Scientist: The target is the TrpR-like protein YerC/YecD from Pseudomonadota: MVQMKRNEIQTKHEQDLFDAILTLENNGEARSFFYDLCTPAELEGLIDRWRVAQMLVQKVPYRKIAAETSVSTATIVRVARFLNNGFDGYKTIMQRQGKL

The starting design is a 94-residue minibinder: NKEEQKVIDRIAKLKNDKGDKDQAALDAAAAMPEGEEKQKKYDEAFERYLDFLVELLDAASSNSVLYSALEKIVIARADEVLKEFEAERAKLRQ

This is the structural model for those sequences.
């Protein structure tokens, strides 16, 4: 049986970034931080993956996700894999938002 | 090694038990006469095939080297299947 694990490799620098994210207090601060941190392409990719994850939880068929978002099928498959057997990051956040 | 071989065997079994059938369903649907029934069968086969690709990645998730190699193949195949799907839908709009 495949065991789901937290990220087994964490470094001090990785933890520092996560801790910084945890200090964000509102949407405006999160926007400012991620705009500084990411290139436009990197941020677009994050937004796309989050959007796909939410659509998959709502049971939107893959073909409709591809048509409505113009996101690659590769992205959809990768997000689906992590939703099913990943680190539970998507599920945890969506549960807190009442979307699961 | 034994752990790598278990993952390889699991991937092969998944291909044999599901992947080949899902590919055959895509091919069969593509060969159907144009119409509502073809649309329905192709849509179903497309969804099942993408599920198969997800299951492949899940099967390799315990071995990072095999996962990385398999992921490249899965990504390329997912892109190919989408292009084929879009080509089939374009026929329906014509």
């Amino acid at each position: 049986m495949v065991q789901m694990k937290r990220n087994e490799i964490q470094t001090k620098h990785e933890q520092d970034l996560f801790d910084a994210i945890l200090t964000l207090e509102n949407n405006g601060e999160a926007r400012s931080f991620f705009y500084d941190l990411c290139t436009p392409a990197e941020l677009e990719g994050l937004i796309d993956r989050w959007r796909v994850a939410q659509m998959l939880v709502q049971k939107v068929p893959y073909r409709k996700i591809a048509a409505e978002t113009s996101v690659s099928t590769a992205t959809i498959v990768r997000v689906a894999r992590f939703l099913n057997n990943g680190f539970d990051g998507y599920k945890t956040i969506m549960q807190r938002q009442g979307k699961l | 090694n034994k752990e790598e071989q278990k993952v390889i065997d699991r991937i092969a079994k998944l291909k044999n038990d599901k992947g080949d059938k899902d590919q055959a369903a895509l091919d069969a649907a593509a060969a159907m006469p144009e119409g509502e029934e073809k649309q329905k069968k192709y849509d179903e086969a497309f969804e099942r095939y993408l599920d198969f690709l997800v299951e492949l990645l899940d099967a390799a998730s315990s071995n990072s080297v095999l996962y990385s190699a398999l992921e490249k193949i899965v990504i390329a195949r997912a892109d190919e299947v989408l292009k084929e799907f879009e080509a089939e839908r374009a026929k329906l709009r014509q």

Where do they meet?

Colleague: On a mostly helical patch of the target. Binder helix 2 runs past the target's Tyr62, Arg63, Ala80 and Arg81, while helix 3 meets its Thr73, Ala74 and Arg78 and also reaches Arg63 and Arg81. All structures and outcomes here are computed predictions, untested by experiment.

Scientist: I'm thinking about F46L in binder helix 2. Worth it?

Colleague: Probably, yes. A large gain in binding is predicted, so this variant becomes the baseline. Phenylalanine rests against the target's Tyr62 and Arg63; leucine keeps only Arg63. Contacts shift elsewhere, and binder Asp79 gains a hydrogen bond to target Thr73. The smaller side chain may let the helices settle better.

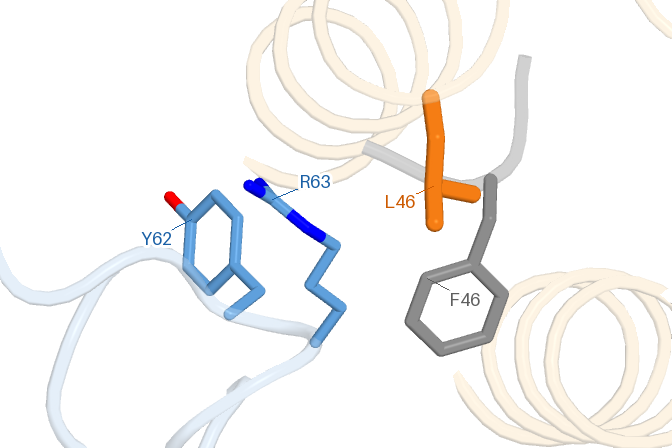
F46L beside target Tyr62 and Arg63, with the old side chain gray, the new one orange and target residues blue. The close-ups each come from a single predicted structure, whose polar contacts are dashed; only those that persist from model to model count as bonds in the text.

Scientist: Should I expect D51V in helix 2 to boost binding?

Colleague: No, expect a decline. Aspartate touches target Tyr62 and hydrogen-bonds to it. Valine keeps the contact but cannot form that bond, which probably matters. Binder Glu47 also loses its hydrogen bond to the backbone of target Arg63.

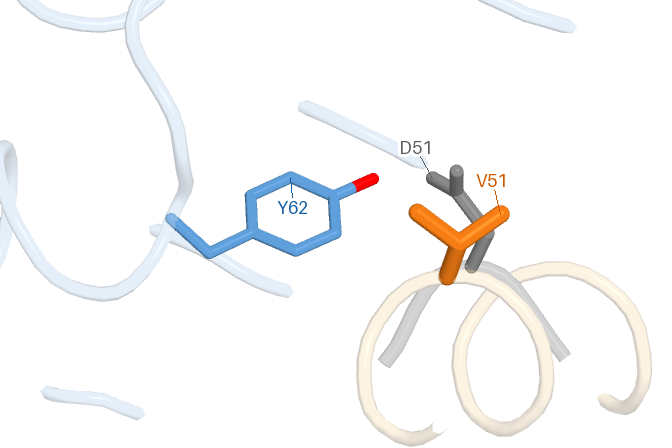
D51V beside target Tyr62.

Scientist: I need a binder at least as good as the baseline. Does Y67A in helix 3 clear that bar?

Colleague: Yes, it is predicted to match it, though a tie isn't carried forward. Tyrosine lies against target Arg81, whereas alanine makes no lasting contact, so that packing seems dispensable.

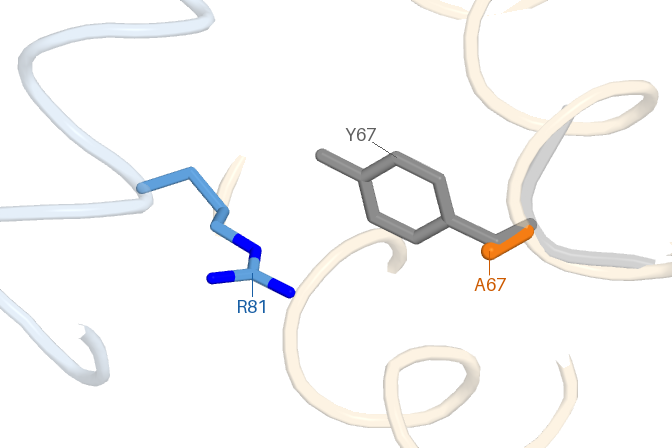
Y67A beside target Arg81.

Scientist: Is D58H in helix 2 worth making?

Colleague: Probably not; binding is predicted to fall sharply. Aspartate only grazes the target's Arg81, Asn84 and Asn85. With histidine, the binder cannot be placed reliably, so there are no new contacts to explain the drop.

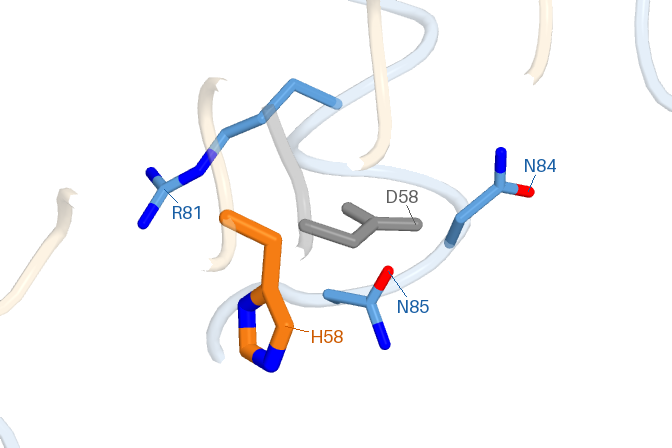
D58H near target Arg81, Asn84 and Asn85.

Scientist: Would L82A in helix 3 strengthen binding?

Colleague: No, expect a steep decline. Leucine nestles against the target's Arg63 and Ala66, and the alanine variant has no dependable bound arrangement. A lone methyl group is probably too small to cover that surface.

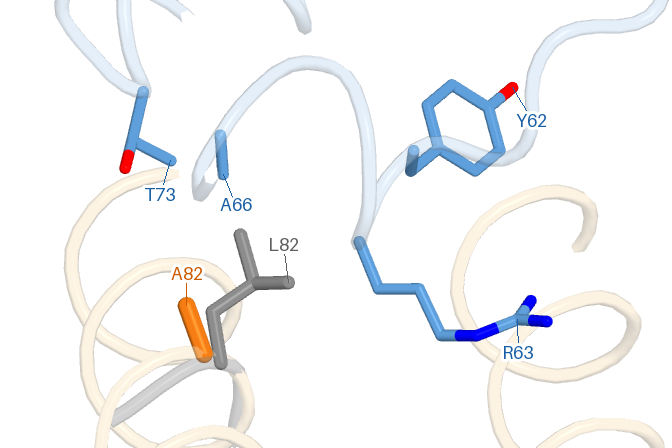
L82A, laid onto the baseline's pose, near target Tyr62, Arg63, Ala66 and Thr73.

Scientist: Does I75F in helix 3 at least equal the baseline?

Colleague: No, it is predicted to fall short. Isoleucine contacts the target's Ala74 and Val77. Phenylalanine adds target Arg78, but binder Glu71 stops packing against that arginine. The ring may crowd a useful neighbor.

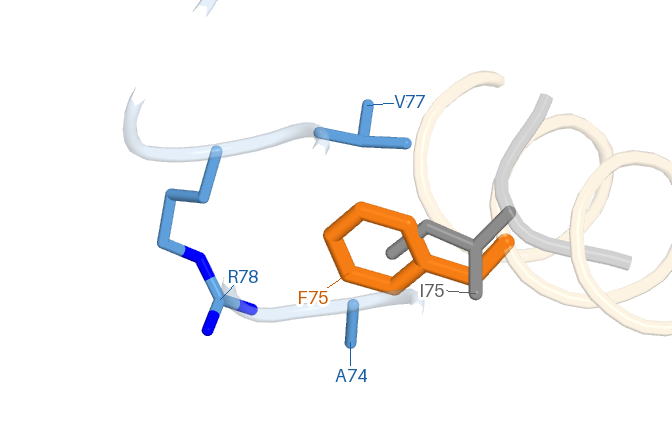
I75F beside target Ala74, Val77 and Arg78.

Scientist: What about Y67F? Worth it?

Colleague: Probably not; weaker binding is predicted. The ring still meets target Arg81 without its hydroxyl, while binder Glu71 loses its packing against target Arg78. Alanine also lacks the hydroxyl and is tolerated, so the contacts at this position don't explain the result.

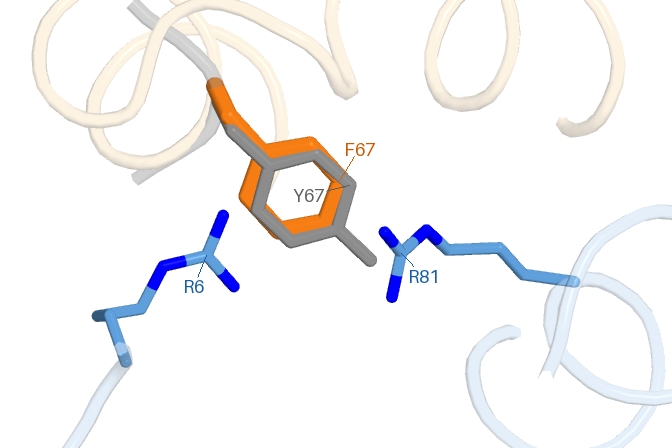
Y67F with target Arg6 and Arg81.

Scientist: Should I expect a boost from F85W in helix 3?

Colleague: Yes, a boost is predicted, and this swap joins F46L in the baseline. Phenylalanine touches target Arg63. Tryptophan keeps that contact and reaches target Ala67 too. Aromatic rings suit arginine's flat, charged end, and the larger ring plausibly buries more surface.

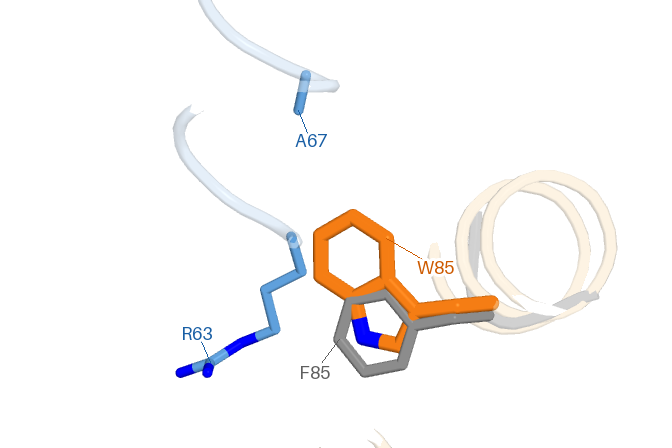
F85W beside target Arg63 and Ala67.

Scientist: Does W85Q hold up against that baseline?

Colleague: No, it is predicted to fall far short. Glutamine retains target Arg63 but loses Ala67, and the binder shifts. Binder Asp43 and Leu46 both lose contact with that arginine, including the aspartate's salt bridge. A ring here may steady the whole cluster.

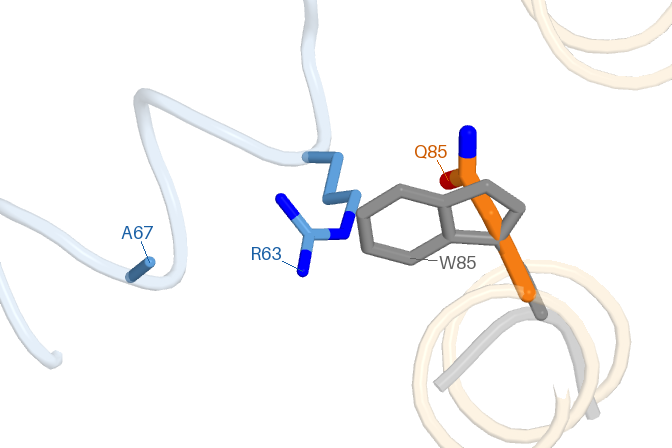
W85Q beside target Arg63 and Ala67.

Scientist: I'm considering D51W. Is it worthwhile?

Colleague: Probably not; a large loss of binding is predicted. Tryptophan leaves target Tyr62 for the target's Leu56 and Ala80. Binder Glu47 loses its bond to the backbone of target Arg63, and binder Leu57 parts from target Arg81. As with valine, hydrophobic contact seems a poor substitute for aspartate's hydrogen bond.

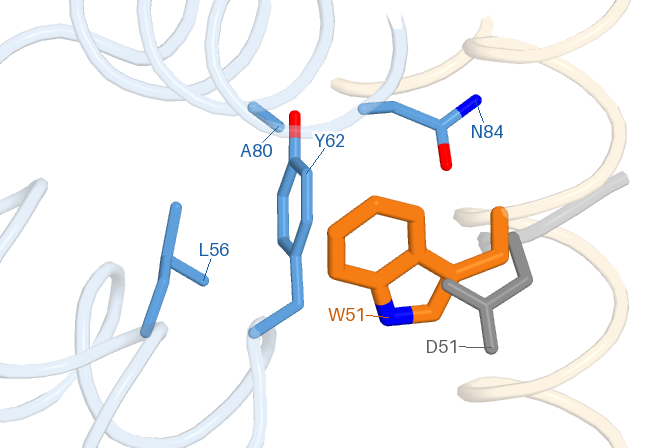
D51W among target Leu56, Tyr62, Ala80 and Asn84.

Scientist: Is S61Y in helix 2 likely to improve binding?

Colleague: No, expect no change. Serine only brushes the target's Arg81 and Asn85. Tyrosine does likewise and skims target Gln3, so its bulk apparently finds little to grip.

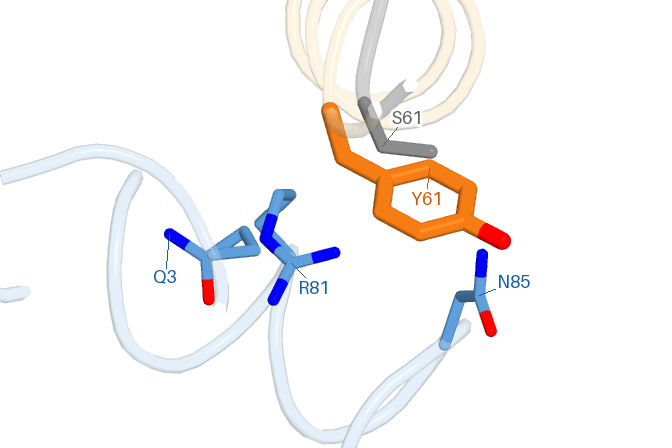
S61Y near target Gln3, Arg81 and Asn85.

Scientist: I can't give up any binding. Does D58P clear that bar?

Colleague: Yes, it is predicted to match the baseline. Binder Asp58 now has a salt bridge to target Arg81. Proline trades it for contact with target Asn85, while binder Tyr67 gains a hydrogen bond to the arginine, perhaps compensating. Proline often strains helices, but no net cost shows here.

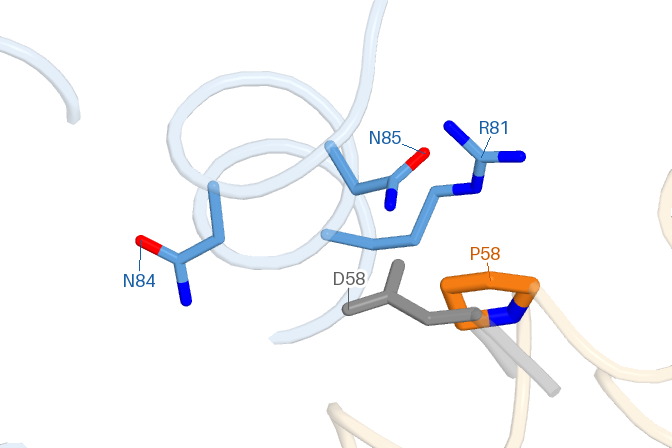
D58P near target Arg81, Asn84 and Asn85.

Scientist: Is V54I in helix 2 worth a try?

Colleague: Not for binding; no change is expected. Valine sits against the target's Ala80 and Arg81. Isoleucine, one carbon larger, also reaches target Tyr62, but valine seems to fill the space well enough.

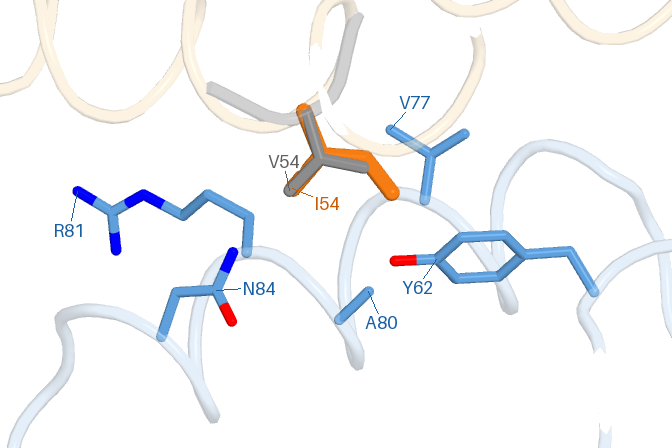
V54I among target Tyr62, Val77, Ala80, Arg81 and Asn84.

Scientist: Should I expect tighter binding from W85Y?

Colleague: No, expect about the same. Tyrosine gives up tryptophan's contact with target Ala67 but stays against target Arg63 and adds a hydrogen bond to it. The two effects may balance, and tryptophan stays in the baseline.

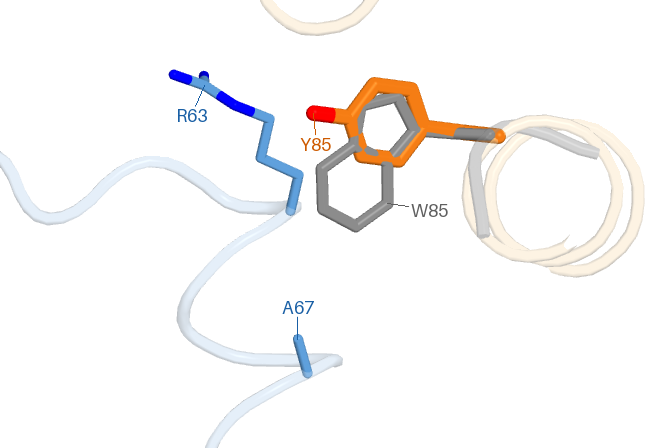
W85Y beside target Arg63 and Ala67.

Scientist: Is E47R in helix 2 at least as good as the baseline?

Colleague: No, its predicted binding is far weaker. Glutamate lies against the target's Pro61 and Tyr62, hydrogen-bonds to the backbone of Tyr62 and Arg63, and forms a salt bridge with Arg63. Arginine still touches Tyr62 but loses those bonds and sits by target Lys59, another positive charge. This spot appears to need an acidic hydrogen-bond acceptor.

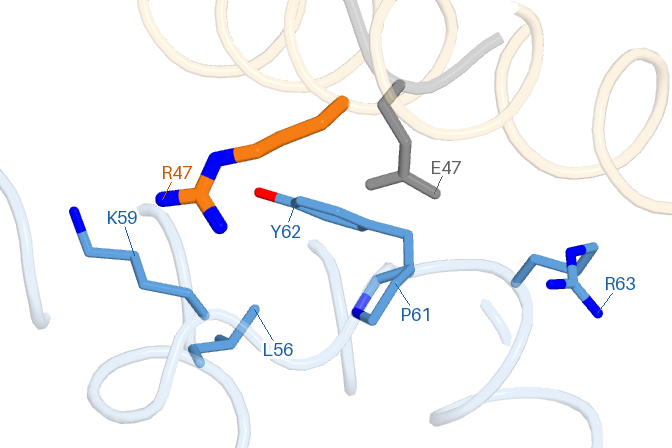
E47R among target Leu56, Lys59, Pro61, Tyr62 and Arg63.

Scientist: Would S61H be worth it?

Colleague: Not for binding, which is predicted to stay level. Histidine turns serine's faint contact with target Asn85 into a hydrogen bond, and binder Asp58 and Tyr67 gain contacts with target Arg81. Polar bonds at the rim may gain little because water competes for them.

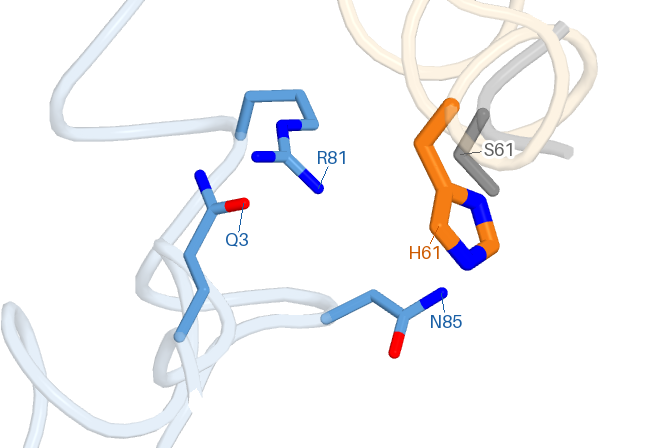
S61H near target Gln3, Arg81 and Asn85.

Scientist: Should E86L in helix 3 boost binding?

Colleague: No, expect no change. Glutamate hardly reaches the target's Ala66 and Ala67. Leucine settles against Ala67, but that small hydrophobic contact apparently adds little.

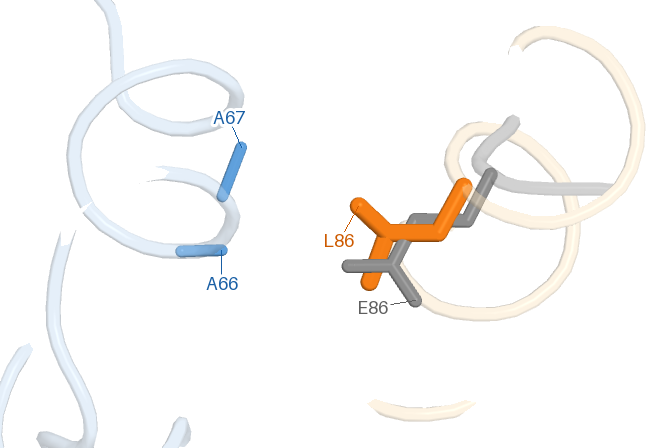
E86L beside target Ala66 and Ala67.

Scientist: Which design ranks best overall?

Colleague: The variant carrying F46L and F85W, predicted to bind far better than the start, with a confidently modelled interface: NKEEQKVIDRIAKLKNDKGDKDQAALDAAAAMPEGEEKQKKYDEALERYLDFLVELLDAASSNSVLYSALEKIVIARADEVLKEWEAERAKLRQ

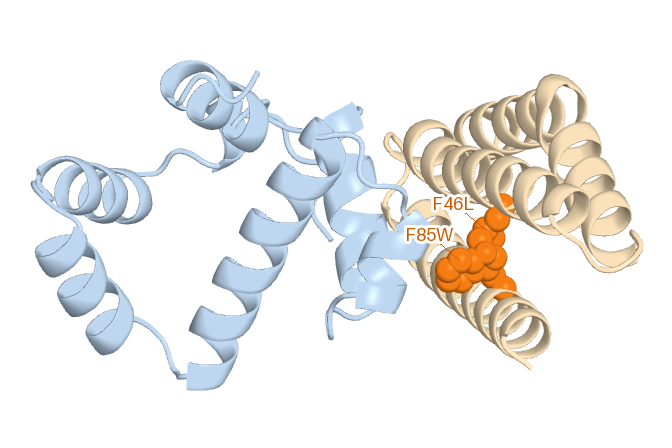
The whole final complex, with the target pale blue, the binder pale orange and the side chains changed by F46L and F85W as orange spheres.

Scientist: So what does this target want from a binder?

Colleague: The predictions favor a close fit around the target's Tyr62 and Arg63. On the binder, that means Glu47 for backbone hydrogen bonds and a salt bridge, Asp51 for its bond to the tyrosine, and Leu82 for hydrophobic bulk. Position 46 does better with leucine than phenylalanine, and position 85 does best with tryptophan or tyrosine. Binder Asp43, Glu71 and Asp79 add polar contacts, though no swap tests them.

The predictions argue against reversing the charge at binder position 47, putting hydrophobic residues at 51, shrinking 82 to alanine or replacing the ring at 85 with glutamine. They also disfavor histidine at 58 and phenylalanine at 67 or 75. Positions 54, 61 and 86 tolerate the swaps tried, but their added contacts bring no predicted gain in binding.